Engineer: The target is a chemotaxis phosphatase CheX-like domain-containing protein from Myxococcota.

Target sequence: MSALDDAIRDDLLVLFDGFEPSRATADPTDERDLISAWTEISSPSWTGTVGVCGSKSSLIATAPLRGIDPLDWAGELANLAAGRLKYGLQVRTRVLATQGVPSVARGSRLPRRASARVMTLRGPAGTLRVWVDLVDRPGSHGAVARDPGLGPGASRFFD

Starting minibinder: MTREEKKEIRKLAKEYAKWLVKHFGDSIDVDAIQYHFGLSPRKQRKYFIREVKRELKKRGMKILD

Modelled complex:
């Protein structure tokens, strides 16, 4: 696992008090009970998404206030994750990035591409999956591909 | 927007800002503060975001633009 992958993981873990990394590869949660939220993030040389997936109970376990709608909070989690990733990448690569508006959907929207990094977290209310999926834009100098932690062999973000 | 609605939004913004300081420390990207907490009218959302930023600044957090 590359130093950039470690840094990204550490940046994102801050958002998930009470959850810890897990090597579990399967989530037994019924897909109908899963909520996914994600935000697009991009720069002139790369584009991608950052997102979270989990049950309503797992998502709300991260929330700062009682009574928050789990779907609203899932969107905010995706927004917060994108913001932390954007800042971390800007500091480390000096490339300015932009962040889109979060999307929320029922079911799993975990990317299945080899470029995707997926962190599985286990906590008191269940499992969360957090992902980062960045790819170089056509014609770029391969800024993302030059990081060995972001290449195809590093698609298992925390394995 | 009514006086009572503004008061409730300010209360929520204060609580959220405290949480943000606890989890982000000394700085946060401005784009990460665009959440609305289910506030439906766009006017209430803008007011909420403004109040969160004000509370973060009062607590010494640097908002990165």
């Amino acid at each position: 696992m590359s130093a950039l992958d470690d840094a990204i993981r550490d940046d994102l873990l801050v958002l998930f008090d009470g959850f810890e990394p897990s090597r579990a590869t399967a989530d037994p949660t019924d897909e109908r009970d899963l909520i996914s939220a994600w935000t697009e993030i991009s720069s002139p040389s790369w584009t991608g998404t950052v997102g979270v997936c989990g049950s309503k109970s797992s998502l709300i376990a991260t929330a700062p206030l009682r009574g928050i709608d789990p779907l609203d909070w899932a969107g905010e989690l995706a927004n917060l994750a994108a913001g932390r990733l954007k800042y971390g990448l800007q500091v480390r690569t000096r490339v300015l990035a932009t962040q889109g508006v979060p999307s929320v959907a029922r079911g799993s929207r975990l990317p299945r591409r080899a470029s995707a990094r997926v962190m599985t977290l286990r906590g008191p209310a269940g499992t969360l999956r957090v992902w980062v999926d960045l790819v170089d834009r056509p014609g770029s100098h391969g800024a993302v591909a030059r990081d060995p932690g972001l290449g195809p062999g590093a698609s298992r973000f925390f394995d | 927007m009514t006086r009572e609605e503004k008061k409730e939004i300010r209360k929520l913004a204060k609580e959220y800002a405290k949480w943000l300081v606890k989890h982000f420390g000394d700085s946060i990207d401005v784009d990460a503060i665009q959440y609305h907490f289910g506030l439906s009218p766009r006017k209430q959302r803008k007011y909420f975001i403004r109040e969160v930023k004000r509370e973060l600044k009062k607590r010494g957090m640097k908002i990165l633009d």

Analyst: Every structure and binding effect here is inferred by computation, not observed.

Engineer: With W to L at position 19 and D to T at position 31, does the binder hold on as well as before?

Analyst: No, it is predicted to hold less well. In the reference, the starting design, binder W19 rests against target P64, W73 and L80, while binder D31 forms a salt bridge with target K86. The candidate cannot be placed reliably, and neither mutation can be singled out.

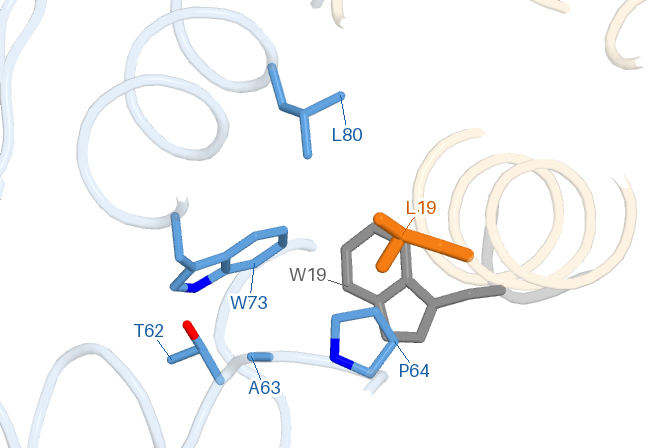
W to L at position 19 near target P64, W73 and L80, with the old side chain gray, the new orange and the target blue. Throughout, dashed lines are the polar contacts of just the one model drawn; a bond that most other predictions lack is treated as absent in the text.

Engineer: Do E to D at position 15 and S to A at position 27 tend to improve or spoil binding?

Analyst: Neither, by prediction. The shorter acid still meets target L65, and the alanine only grazes target Y87. The reference stays.

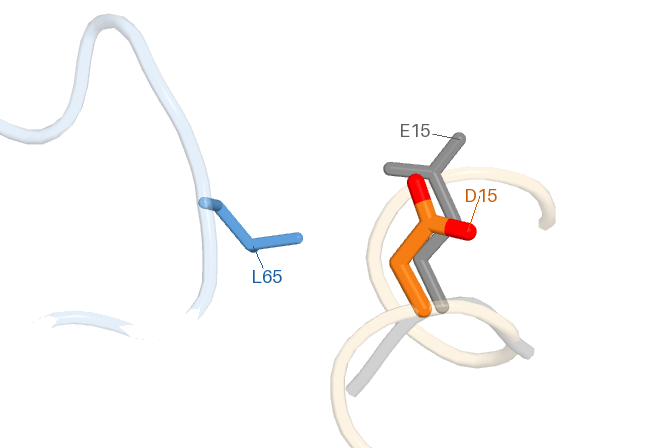
E to D at position 15, beside target L65.

Engineer: What happens with Y to R at position 35?

Analyst: Predicted binding stays about level, so the reference stands. The tyrosine lies against target D72, G75 and E76, whereas arginine just brushes target E76 and P102. That ring seems dispensable.

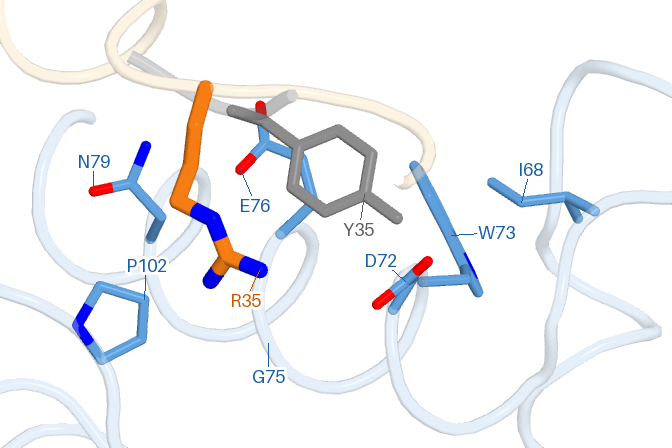
Y to R at position 35, near target D72, E76 and P102.

Engineer: Evaluate L to S at position 39: better, worse or equivalent?

Analyst: A better binder, as modelled, and the new reference. Leucine has no steady partner, while serine hydrogen-bonds to target D72 through both backbone and side chain. A small polar group plausibly suits this acidic spot.

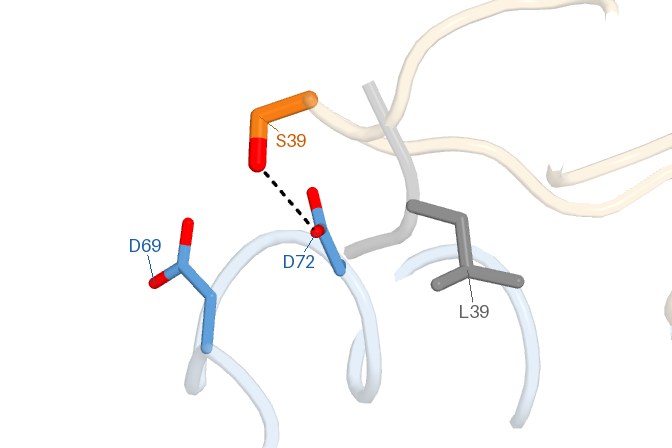
L to S at position 39 near target D69 and D72, with the old binder laid onto the new pose.

Engineer: Does A to T at position 32, in the second helix, compromise binding?

Analyst: No, it is a large predicted improvement and becomes the reference. Threonine keeps alanine's backbone bond to target N79 and contact with L80, then adds contact with target G83 and a hydrogen bond to Q99. Its methyl and hydroxyl seem to suit this partly polar site, although binder D31 loses its salt bridge.

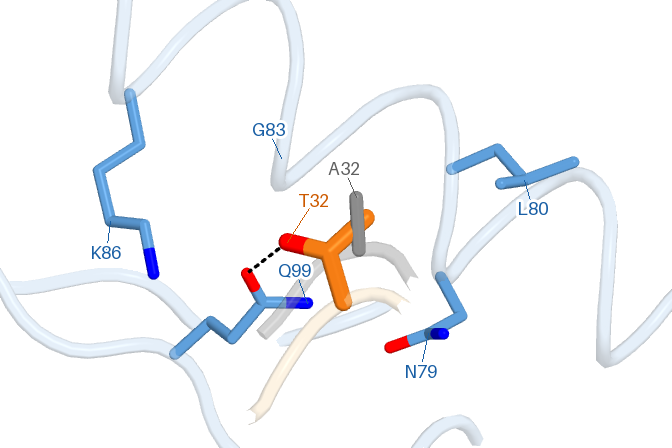
A to T at position 32, among target N79, L80, G83 and Q99.

Engineer: With F to Y at position 48, in the third helix, should we expect improvement?

Analyst: No, expect a decline, so we keep phenylalanine. Either ring only skims target L65, and the contacts don't explain the result.

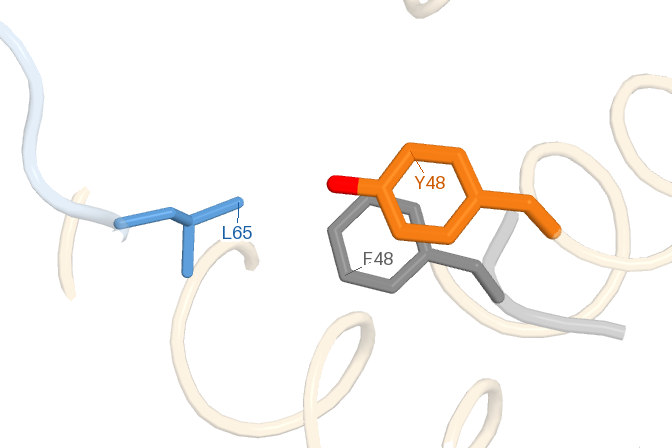
F to Y at position 48, near target L65.

Engineer: With H to K at position 23 and D to E at position 31, does it hold on as well?

Analyst: Yes, and the prediction is even better, so both enter the reference. Binder K23 turns histidine's hydrogen bond with target D17 into a salt bridge and leans on target V14. Binder E31 restores the bridge to target K86, touches T98 and bonds to the Q99 backbone. Longer charged side chains may reach these partners more easily, but the credit can't be divided.

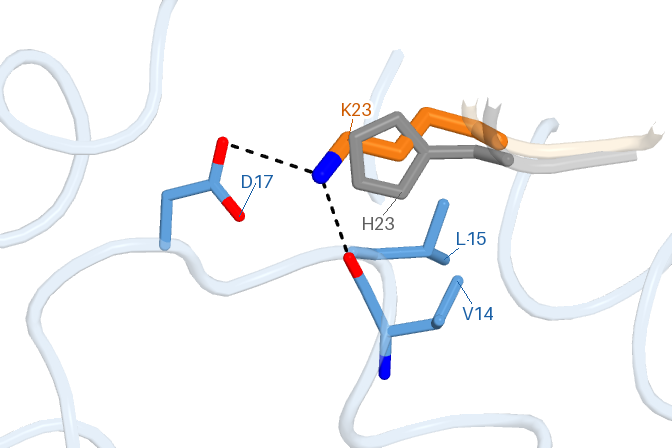
H to K at position 23, beside target V14, L15 and D17.

Engineer: Do W to F at position 19 and Y to R at position 35 help or spoil binding?

Analyst: They are predicted to spoil it, and neither is kept. Phenylalanine retains tryptophan's partners, and arginine bonds to the backbone of target G100, but binder H36 loses its hydrogen bond to target E76. Since arginine was neutral earlier, the smaller ring is suspect, though not isolated.

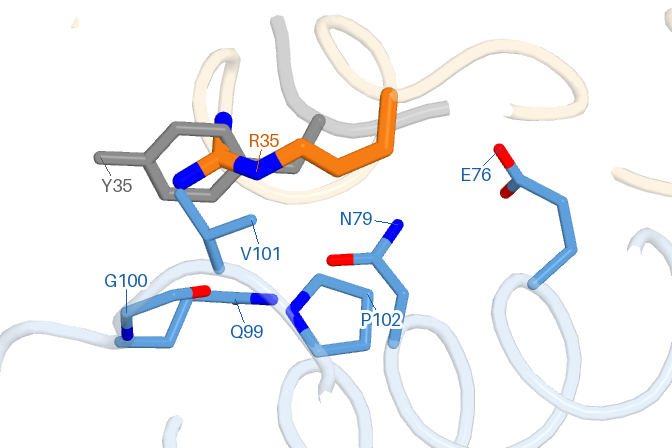
Y to R at position 35, near target N79, G100, V101 and P102.

Engineer: What happens with D to E at position 29, in the first strand?

Analyst: Modelled binding deteriorates, so aspartate stays. Glutamate keeps the salt bridge to target K86 and bonds to Q90, but stops nestling against K86. Binder K23, F24 and Y35 also lose contacts, suggesting that the extra length shifts the fit.

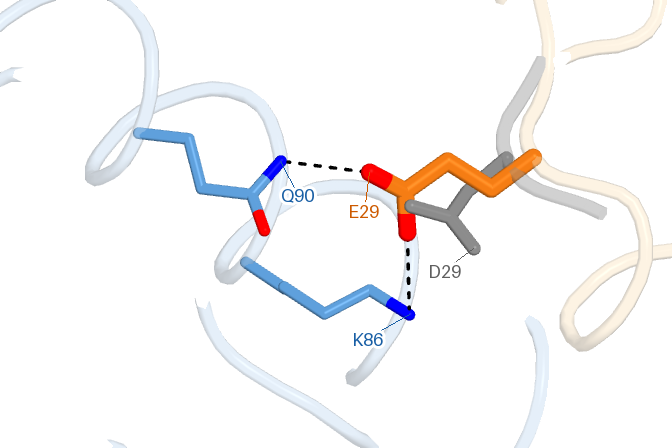
D to E at position 29, near target K86 and Q90.

Engineer: How do you rate L to A at position 20 with S to D at position 27?

Analyst: A far worse binder by prediction, with no dependable placement, so both are dropped. In the reference, binder L20 touches target L80 and binder S27 grazes target Y87. Lost hydrophobic bulk, the new charge or both could be responsible.

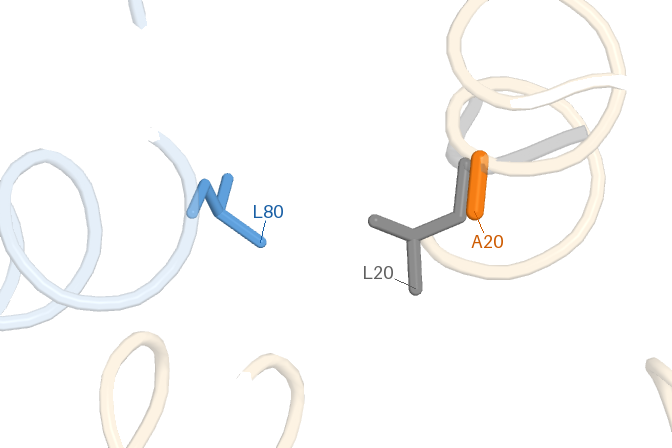
L to A at position 20 near target L80, with the candidate laid onto the earlier design's pose.

Engineer: Does Q to M at position 34 compromise binding?

Analyst: Yes, according to the prediction, so glutamine remains. It has no steady target contact, and methionine makes only glancing ones with target E76 and N79. Binder Y16, E31 and Y35 lose contacts, so the cost may be indirect.

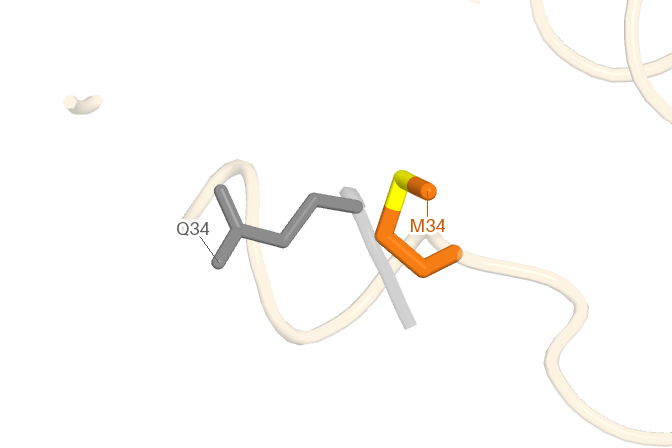
Q to M at position 34, with no target residue close enough to draw.

Engineer: Should we expect improvement from Y to R at position 35 with H to G at position 36?

Analyst: Yes, improvement is expected, and both join the reference. Arginine keeps tyrosine's contacts with target G100 and V101. Glycine gives up histidine's bond to target E76 but bonds through its backbone to target N79, and binder R45 gains a salt bridge with target D72. Removing a side chain may let the helix settle closer, though glycine is never tested alone.

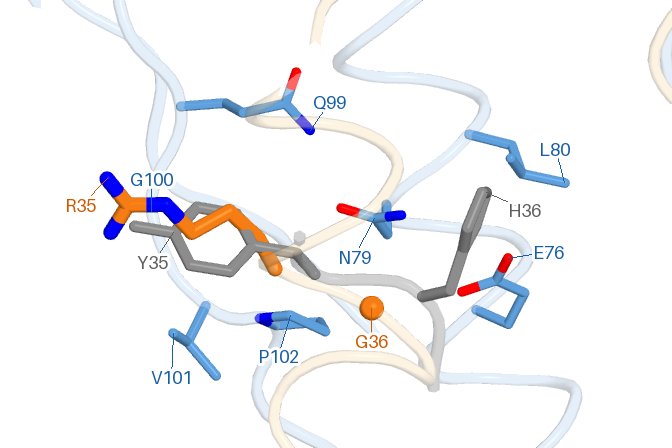
Y to R at position 35 and H to G at position 36, near target E76, N79, G100 and V101.

Engineer: With Y to L at position 16, in the first helix, does it hold on as well?

Analyst: No, it is predicted to hold far less well, so tyrosine stays. Its ring lies against target P64, L65 and W73, and it hydrogen-bonds to E76. Leucine only brushes target P64 and L65, apparently lacking both the reach and the hydroxyl.

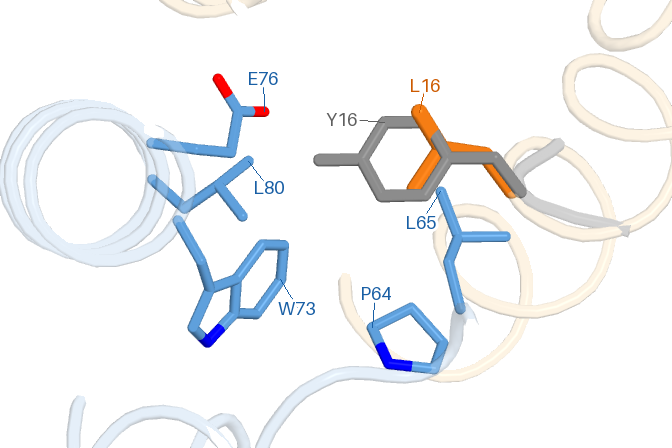
Y to L at position 16, near target P64, L65, W73 and E76.

Engineer: Do L to F at position 20 and E to D at position 31 improve or spoil things?

Analyst: They spoil predicted binding badly, and the reference holds. Phenylalanine still meets target L80, but aspartate loses the links to target K86, T98 and the Q99 backbone. Earlier references tolerate that aspartate, so crowding by the ring may contribute too.

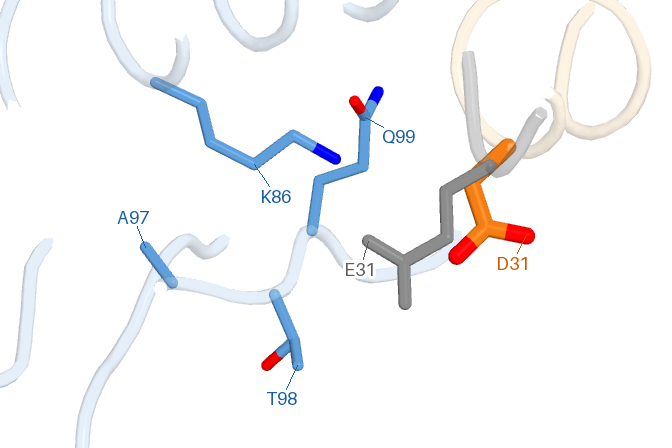
E to D at position 31, near target K86, T98 and Q99.

Engineer: What happens with W to L at position 19 alone?

Analyst: Computed binding deteriorates sharply, so tryptophan stays. Leucine no longer reaches target L80, and binder Y16 loses target P64, L65 and W73. The large ring may brace its neighbor as well as cover the patch.

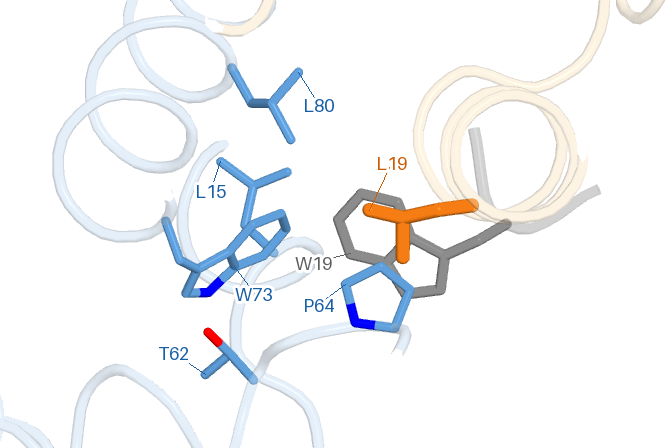
W to L at position 19, near target P64, W73 and L80.

Engineer: Is F to W at position 37 better, worse or equivalent?

Analyst: Worse, as modelled, and it isn't kept. Tryptophan adds target I68 and W73 to phenylalanine's D72 and E76, but binder G36, S39 and R45 lose their links to target N79, V101 and D72, respectively. The added bulk may displace the second helix.

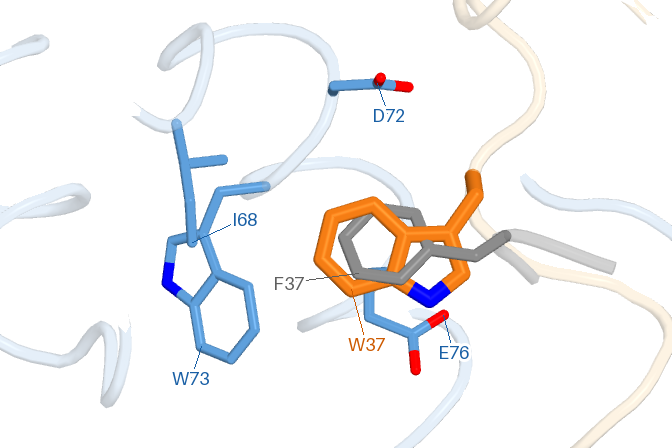
F to W at position 37, among target I68, D72, W73 and E76.

Engineer: Does W to M at position 19 compromise binding?

Analyst: Yes, severely in the prediction, so the reference is unchanged. Methionine touches target P64, W73 and L80 as tryptophan does, yet binder Y16 again loses its hydrophobic partners. A flexible chain seems a poor substitute for a broad, rigid ring.

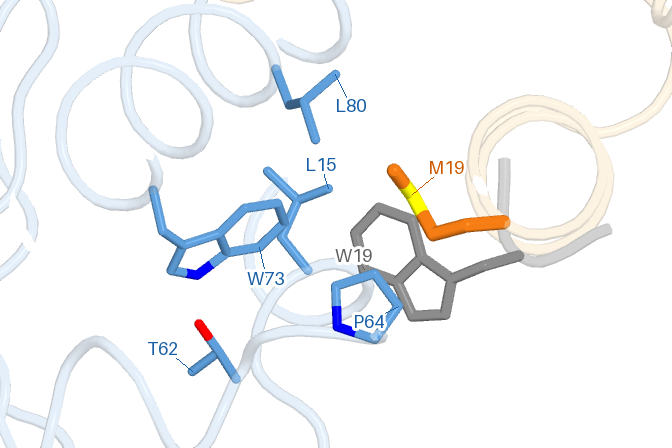
W to M at position 19, near target P64, W73 and L80.

Engineer: Which design is best overall?

Analyst: The one carrying K23, E31, T32, R35, G36 and S39. It is predicted to bind far better than the start, with a confidently modelled interface.

Final sequence: MTREEKKEIRKLAKEYAKWLVKKFGDSIDVETIQRGFGSSPRKQRKYFIREVKRELKKRGMKILD

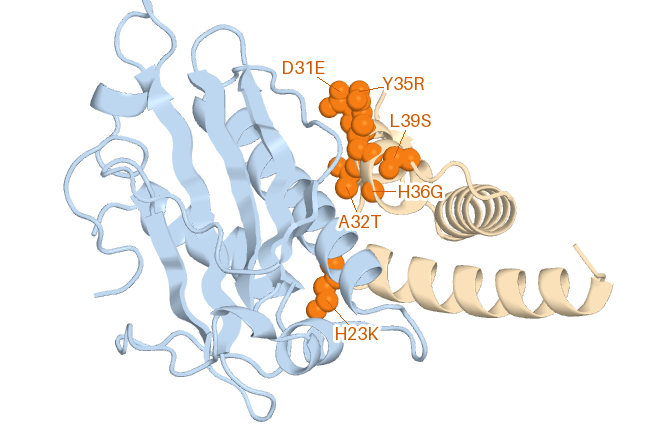
The final complex, with the target pale blue, the binder pale orange and side chains that differ from the start as orange spheres.

Engineer: What does this target want from a binder?

Analyst: The predictions favor binder Y16 and W19, backed by L20 and F24, covering the hydrophobic patch of target P64, L65, W73 and L80. Around it they favor complementary charges: binder K23 for target D17, binder D29 and E31 for target K86, and binder R45 for target D72. In the second helix they favor compact residues, namely T32, S39 and G36, the last alongside R35.

They disfavor smaller side chains at binder positions 16 and 19, larger ones at 29 and 37, methionine at 34 and tyrosine at 48. Position 20 seems best left as leucine, though it changes only in paired mutations. A new contact appears to help only when the surrounding fit largely survives.